Side-chain swaps in an antibody Fv directed at UPF0367 protein Pro_0144

The binder covers a helical face of the bacterial UPF0367 protein Pro_0144, together with a neighbouring strand and the loop that joins them. This surface mixes charged and amide side chains with several leucines. All structures and outcomes here reflect how a predictive model sees the interface, and none comes from an experiment.

Target sequence: MYLIELALKLSPLPLSVQRKKLEDAKALYNQLKESLKKGDPRLLEISCEQVEDKKIAVLVSEVLAVQMYEKTAGAGGNRRPGFSFDE

Starting Fv: VH: QVQLVQSGAEVKKPGSSVKVSCKASGGTFSYSAISWVRQAPGQGLEYLGYIDVSTGVANYNEKFKGRVTITADKSTSTAYMELSSLRSEDTAVYYCARSPKNAIITTFGLDVWGQGTMVTVSS VL: DVVMTQSPLSLPVTLGQPASISCRSSQSDDDGVFPLFLNWFQQRPGQSPRRLIYKASNRDSGVPDRFSGSGSGTDFTLKISRVEAEDVGVYYCMQGLAFPRTFGQGTKLEIK

Computed backbone of the complex, before any changes:
């Protein structure tokens, strides 16, 4: 299971969606990179494969960064790295 | 089996609008993106934009400068494309095509196509 | 927008002979992901387009084995090992990495 996380300019909490296959996660990540480079499309809506009804809508101009990583069982009690706000 | 059936041919005057329908049967309309592609006579394929059916969010090729509007109605499994301020160069066959995954940013695009709708713009 | 350049634009072929169609992207592929977004379509005379190949090399269901796709980086090829009469039509590549999706100009395949 792979996470794609979007850091937002105006919010400390990231938005995220999941993809089951690495290939699909890479595809989404790279399409997001292209959208950030061009500023087009202006508004994106992205679904999540793990949470069937989860969808996010984001203004591309308000995305600070995008990150992709594999979801793993935590060792030592910490969340997997990303835009997490663990204390 | 997924099928896309489009509305019939239209003849329009310059400056008017056209609205083409695309009805889906079989498969999962609500988990699809519906794209619109056109082909002028004797020419290649040109991408207009798409709609994510589950959310109603549409994105458009900037080339059409706000003349295109793409919508969908889940209750009838029908997507629509409206092109306004028609010009003679808008004469083309308009196709709808499906992307089967509900992620609008996927590699699996345009696997099912409608039969096309001829739109002729003439004075 | 990403420009997809096909060659040749016209391809007369003798029945039973191989055919090869090239597609090149204007966008560099520094991350090695462009093949994931490359599709090939066939448009027979008077018909709507039909997807043949997705992810550069995967045949769609019902597409004959004589069709194959290959390529990496910015250069991609569609091959037909033995052209049949039913293969007449126009072939298009398409990229899905950058919005809007863009098509090559098309390659018209004809029987000599």
């Amino acid at each position: 299971m792979y996470l794609i996380e979007l850091a937002l300019k105006l919010s400390p909490l990231p938005l995220s969606v999941q993809r089951k296959k690495l290939e699909d996660a890479k595809a989404l990540y790279n399409q997001l990179k292209e959208s950030l480079k061009k500023g087009d499309p202006r508004l994106l809506e992205i679904s999540c494969e793990q949470v069937e009804d989860k969808k996010i809508a984001v203004l591309v101009s308000e995305v600070l960064a995008v990150q992709m990583y594999e979801k793993t069982a935590g060792a030592g009690g910490n969340r997997r790295p990303g835009f997490s706000f663990d204390e | 089996q997924v099928q896309l059936v489009q509305s019939g041919a239209e003849v329009k005057k310059p400056g008017s609008s056209v609205k083409v329908s695309c009805k889906a049967s079989g498969g999962t309309f609500s988990y699809s993106a519906i794209s619109w592609v056109r082909q002028a006579p004797g020419q290649g394929l040109e991408y207009l934009g798409y709609i994510d059916v589950s959310t109603g969010v549409a994105n458009y090729n900037e080339k059409f400068k706000g003349r295109v509007t793409i919508t969908a109605d889940k209750s009838t499994s029908t997507a629509y494309m409206e092109l306004s301020s028609l010009r003679s160069e808008d004469t083309a066959v308009y196709y709808c095509a499906r992307s089967p995954k509900n992620a609008i940013i996927t590699t699996f695009g345009l696997d099912v196509w409608g039969q096309g709708t001829m739109v002729t713009v003439s004075s | 927008d990403v420009v997809m350049t096909q060659s040749p634009l016209s391809l007369p072929v003798t029945l039973g002979q191989p055919a090869s169609i090239s597609c090149r992207s204007s966008q560099s592929d520094d991350d090695g992901v462009f093949p994931l977004f490359l599709n090939w379509f066939q448009q027979r005379p008077g018909q709507s387009p039909r997807r043949l190949i997705y992810k550069a090399s995967n045949r769609d269901s019902g597409v004959p084995d004589r069709f194959s796709g290959s390529g990496s980086g910015t250069d991609f090829t569609l091959k037909i090992s033995r052209v049949e009469a039913e293969d007449v039509g126009v072939y298009y590549c398409m990229q899905g990495l950058a919005f809007p999706r863009t098509f090559g100009q098309g390659t018209k395949l004809e029987i000599k």

Binder residues carry the prefix H: (heavy chain) or L: (light chain), and target residues carry none. Numbering is sequential along each chain and follows no antibody scheme. Each variant is compared with the parent sequence, meaning the best design up to that point.

(1) Against the target, H:V57I makes for an essentially unchanged binder in the prediction. H:Val57, in CDR-H2, rests against Leu43 on the target strand, and isoleucine does the same. Both are branched and hydrophobic, and the extra carbon appears to add little. The parent sequence keeps valine.

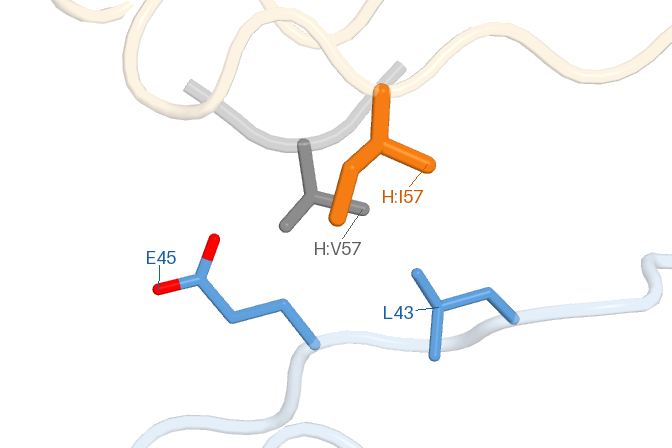
H:V57I beside Leu43 and Glu45, with the old side chain gray, the new one orange and target residues blue. Dashes in these pictures mark polar contacts in a single prediction; some don't hold up in repeat predictions, and the text doesn't count them.

(2) H:T55L/H:I104L, when compared with the parent sequence, produces tighter predicted binding. In CDR-H2, H:Thr55 touches Glu45 and hydrogen-bonds to it, whereas leucine gives up that bond and lies along Leu43, Leu44 and Glu45. In CDR-H3, H:Ile104 has no consistent partner, but leucine reaches Leu28. H:Asn59 gains contact with Asp40 and loses its hydrogen bond to the Leu43 backbone, and the salt bridges from L:Asp31 to Lys33 and from L:Lys55 to Glu23 disappear. Added nonpolar contact plausibly outweighs these losses, although neither swap can be credited alone. Both are carried forward.

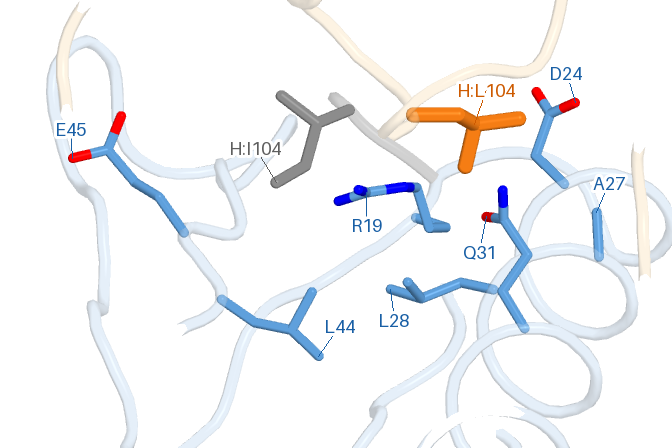
H:I104L with nearby target residues, including Arg19, Leu28 and Leu44.

(3) What L:L36R produces is weaker predicted binding. L:Leu36, in CDR-L1, leans on Glu23 of the helix. Arginine hydrogen-bonds to the Glu23 backbone, pairs with Asp24 and touches Ala27. Elsewhere, H:Asn59 bonds to the Arg42 backbone and L:Val33 meets Ala27, but H:Leu55 leaves Leu44. The new polar contacts may not repay the cost of ordering and desolvating a long charged side chain. Leucine stays.

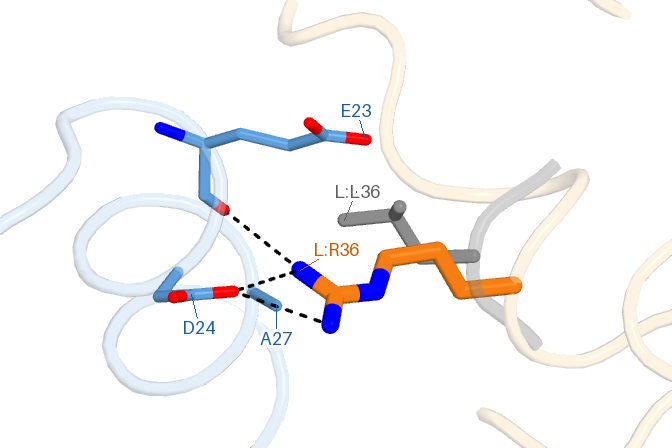
L:L36R with Glu23, Asp24 and Ala27.

(4) H:L55F/H:V57D makes for a far worse binder, as modelled. The parent residues together cover Leu43 and the adjoining strand, whereas the variant cannot be placed reliably on the target. An aromatic ring could crowd the strand, and a carboxylate is a poor partner for leucine, but the two effects cannot be separated. Neither swap is kept.

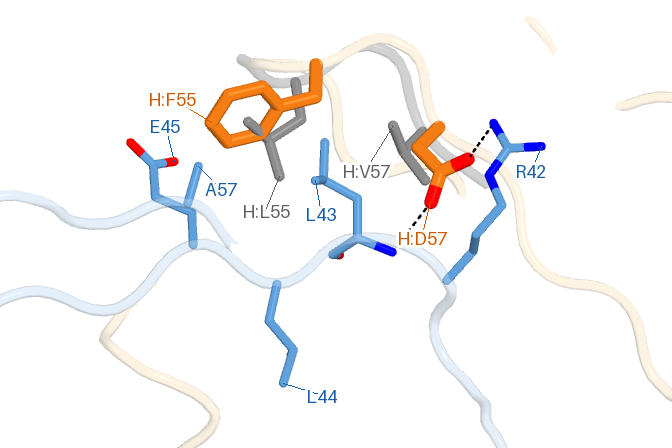
H:L55F/H:V57D with target residues including Arg42, Leu43, Leu44 and Glu45.

(5) Relative to the parent sequence, H:S54K produces looser computed binding. H:Ser54 only grazes Glu45, while lysine puts its positive charge near the target's Lys55. H:Asp52 also ends up close to the similarly charged Glu45, H:Leu55 loses Leu43 and Leu44, and H:Asn59 loses Asp40. Repulsion and poorer packing probably outweigh a new hydrogen bond from H:Asn59 to the Arg42 backbone and a salt bridge from L:Asp1 to Lys38. Serine is retained.

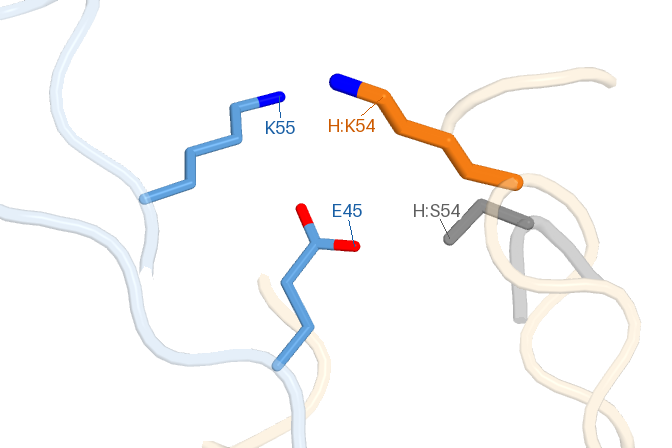
H:S54K with the target's Glu45 and Lys55.

(6) Where the target is concerned, H:N102Y is predicted to weaken binding. H:Asn102, in CDR-H3, makes no lasting contact, and tyrosine merely brushes Ser47. Meanwhile L:Asp31 exchanges its hydrogen bond to Asn30 for a salt bridge with Lys33. These small changes do not clearly explain the decline, and the swap is dropped.

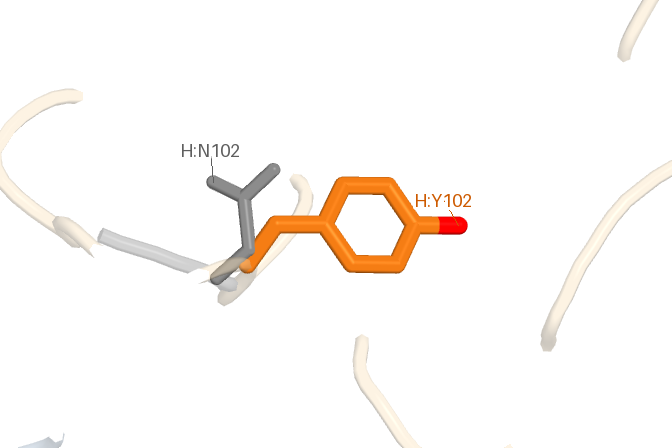
H:N102Y, with no target residue near enough to be shown.

(7) Against the target, H:K101Y/L:V33I makes for a much poorer predicted binder. In the parent sequence, H:Lys101 forms a salt bridge with Glu45, and L:Val33 sits against Lys26 and Asn30. The variant has no dependable binding geometry. Tyrosine cannot supply the charge pair, and isoleucine may fit the helix less well, so either swap or both could be responsible. The parent sequence stands.

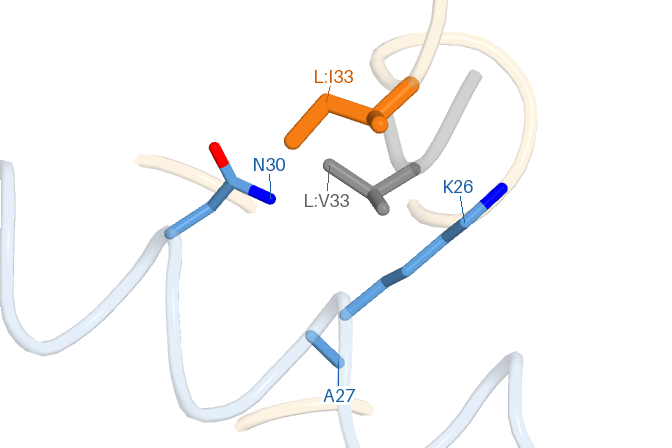
L:V33I with Lys26, Ala27 and Asn30.

(8) L:D31W, set against the parent sequence, produces far looser modelled binding. L:Asp31, in CDR-L1, hydrogen-bonds to Asn30, and with tryptophan the arrangement of the complex becomes uncertain. A bulky indole probably cannot occupy the place of a small hydrogen-bond acceptor beside this polar stretch of helix. Aspartate remains.

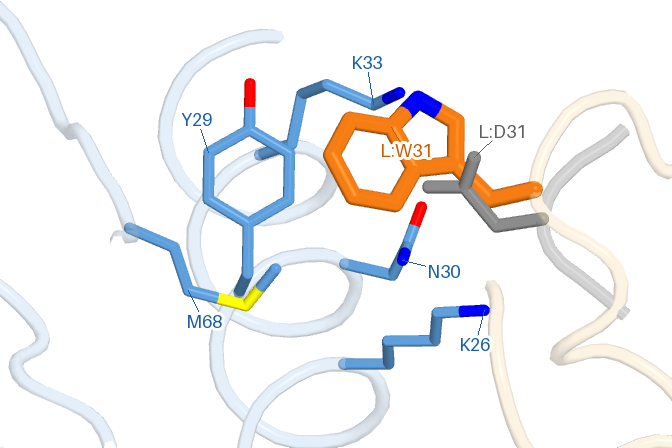
L:D31W with Lys26, Tyr29, Asn30, Lys33 and Met68.

(9) What H:L55V produces in the model is weaker binding. Leucine spans Leu43, Leu44 and Glu45, but valine touches only Glu45, much like the similarly shaped threonine of the starting design. This suggests that position 55 needs reach as well as hydrophobicity, and leucine is kept.

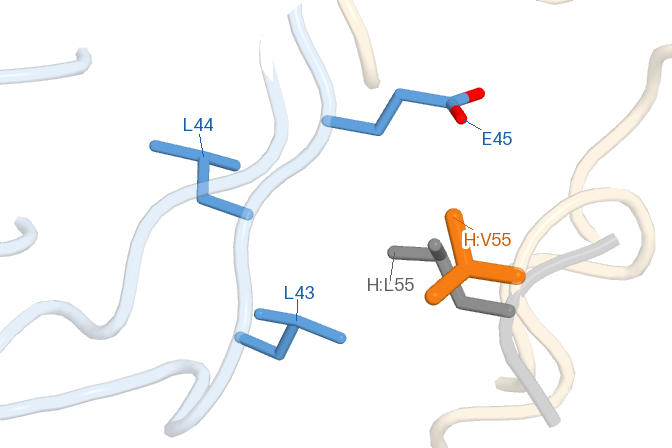
H:L55V with Leu43, Leu44 and Glu45.

(10) L:Q27R is expected to make for a worse binder. L:Gln27, in CDR-L1, hydrogen-bonds to Glu34, and arginine turns this into a salt bridge. The contacts alone do not account for the result, although a charge pair exposed to water often yields little net benefit. Glutamine stays.

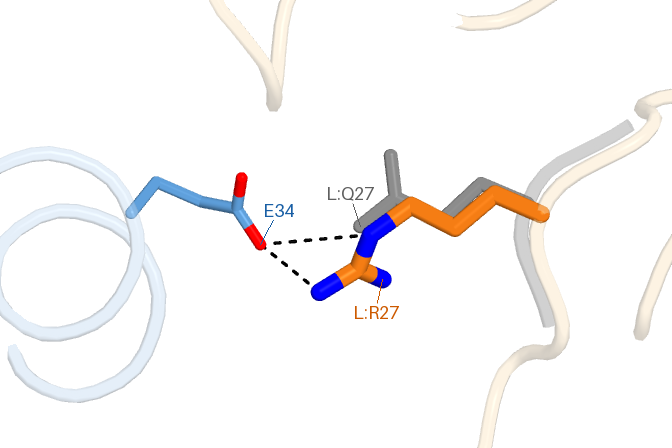
L:Q27R with Glu34.

(11) Compared with the parent sequence, H:N59M/L:L36K produces much looser predicted binding. H:Asn59 lies against Asp40 and Pro41 in the target loop, and L:Leu36 against Glu23. Both give way to longer, more flexible side chains, and no trustworthy bound structure emerges. Lysine echoes the unfavorable arginine of variant 3, but its effect cannot be distinguished from that of methionine. Both swaps are discarded.

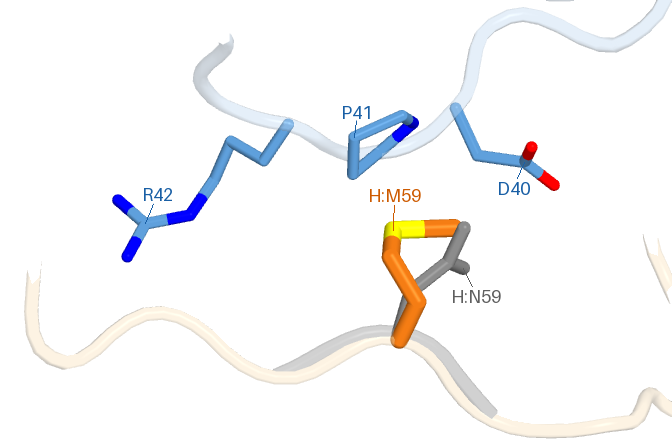
H:N59M, overlaid on the parent's pose, with Asp40, Pro41 and Arg42.

(12) What H:A103K produces, where the target is concerned, is tighter predicted binding. H:Ala103 has no stable contact, whereas the lysine residue makes a backbone hydrogen bond to Ser47. Its CDR-H3 neighbours also engage: H:Leu104 gains a backbone hydrogen bond to Arg19 and contact with Glu49, and H:Ile105 meets Gln31. The benefit seems to come from the seating of the whole loop, perhaps helped by a positive charge near acidic target residues. The swap joins the parent sequence.

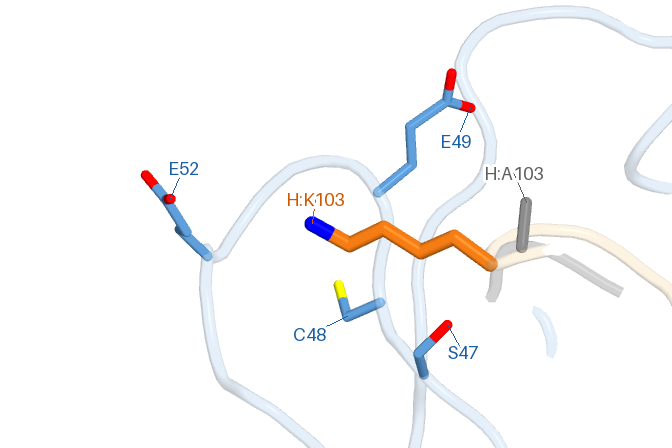
H:A103K with Ser47, Cys48, Glu49 and Glu52.

(13) Against the target, L:F37I makes for a far worse computed binder. L:Phe37, in CDR-L1, covers Ala27 and Gln31, which lie a helical turn apart. With isoleucine, the model finds no convincing placement for the Fv. The broad, flat ring probably fills a space that a shorter, branched side chain cannot, and phenylalanine is retained.

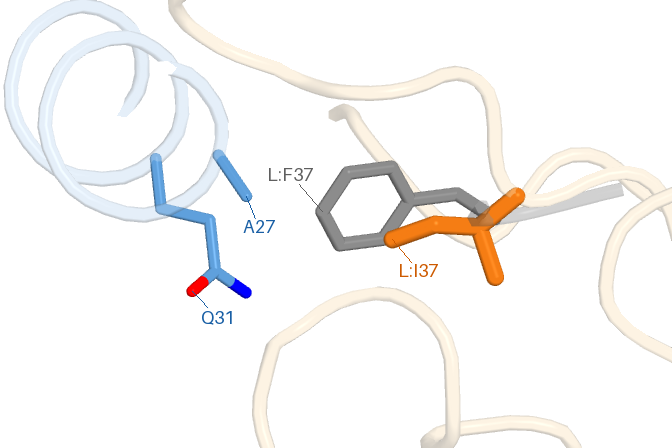
L:F37I, overlaid on the parent's pose, with Ala27 and Gln31.

(14) L:V33M/L:L97Y, when compared with the parent sequence, produces far looser binding in the prediction. L:Val33 contacts Lys26, Ala27 and Asn30, while L:Leu97 of CDR-L3 contacts Asn30, Gln31 and Glu34. The variant's position on the target is unresolved. Larger side chains may overfill this close fit to the helix, though neither swap is tested alone. Neither is kept.

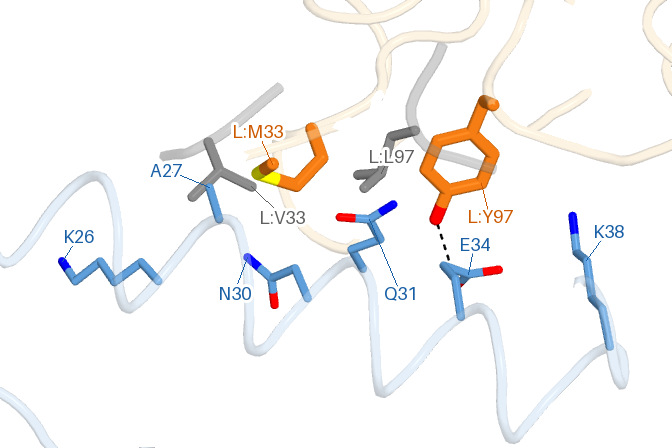
L:V33M/L:L97Y with Lys26, Ala27, Asn30, Gln31, Glu34 and Lys38.

(15) What L:P35R produces is tighter modelled binding. L:Pro35, in CDR-L1, has no regular contact with the target, whereas arginine forms a salt bridge with Glu23. H:Lys103 also gains a salt bridge, with Glu52. Unlike the arginines at L:27 and L:36, this one adds a contact without replacing an existing one, which may explain the difference. Removing proline could also let the loop adjust. The swap is carried forward.

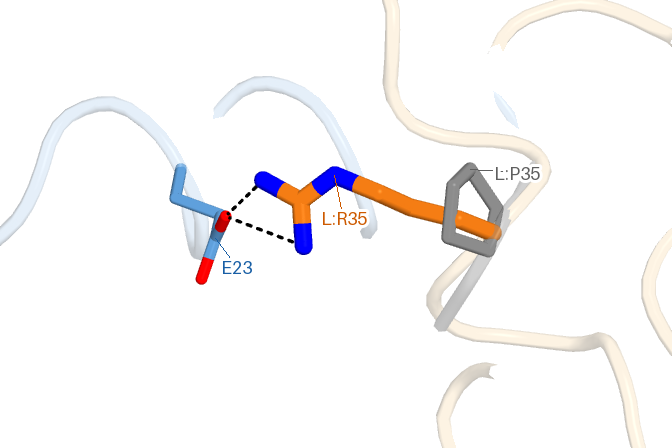
L:P35R with Glu23.

The best design overall is variant 15, which carries H:T55L/H:A103K/H:I104L/L:P35R. It is predicted to bind far better than the starting Fv, and its interface is modelled with confidence.

Final Fv: VH: QVQLVQSGAEVKKPGSSVKVSCKASGGTFSYSAISWVRQAPGQGLEYLGYIDVSLGVANYNEKFKGRVTITADKSTSTAYMELSSLRSEDTAVYYCARSPKNKLITTFGLDVWGQGTMVTVSS VL: DVVMTQSPLSLPVTLGQPASISCRSSQSDDDGVFRLFLNWFQQRPGQSPRRLIYKASNRDSGVPDRFSGSGSGTDFTLKISRVEAEDVGVYYCMQGLAFPRTFGQGTKLEIK

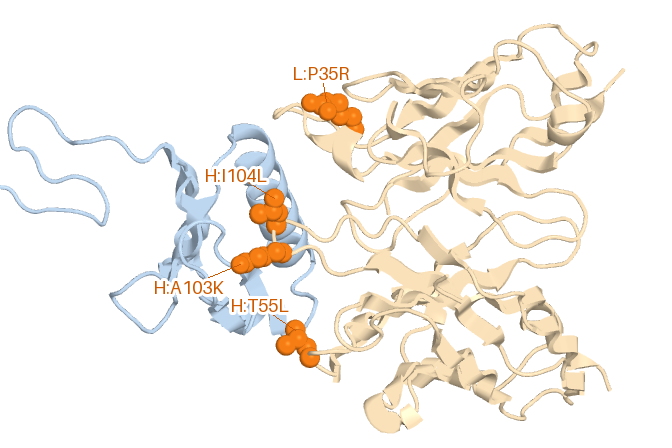
The final complex, with the target pale blue, the binder pale orange and the side chains that differ from the start shown as orange spheres.

On the target helix, the predictions favor a closely fitted light-chain surface. It has an aromatic ring at L:37 over Ala27 and Gln31, aliphatic residues at L:33, L:36 and L:97, and the polar L:Asp31 and L:Gln27 as hydrogen-bond partners for Asn30 and Glu34. On the strand, they favor leucine at H:55, long enough to reach Leu43, and valine or isoleucine at H:57, with H:Asn59 retained beside Asp40 and Pro41.

In CDR-H3, the preferred design keeps H:Lys101, packs H:Leu104 against Arg19 and Glu49 and H:Ile105 against the helix, and makes backbone hydrogen bonds to Ser47, Arg19 and Gln31. Added positive charge is favored at H:103 and L:35, previously unengaged positions within reach of Glu52 and Glu23. The predictions disfavor a positive charge near the target's Lys55, arginine in place of the existing contacts at L:27 and L:36, large aromatic residues at L:31 and H:102, and smaller side chains at H:55 and L:37.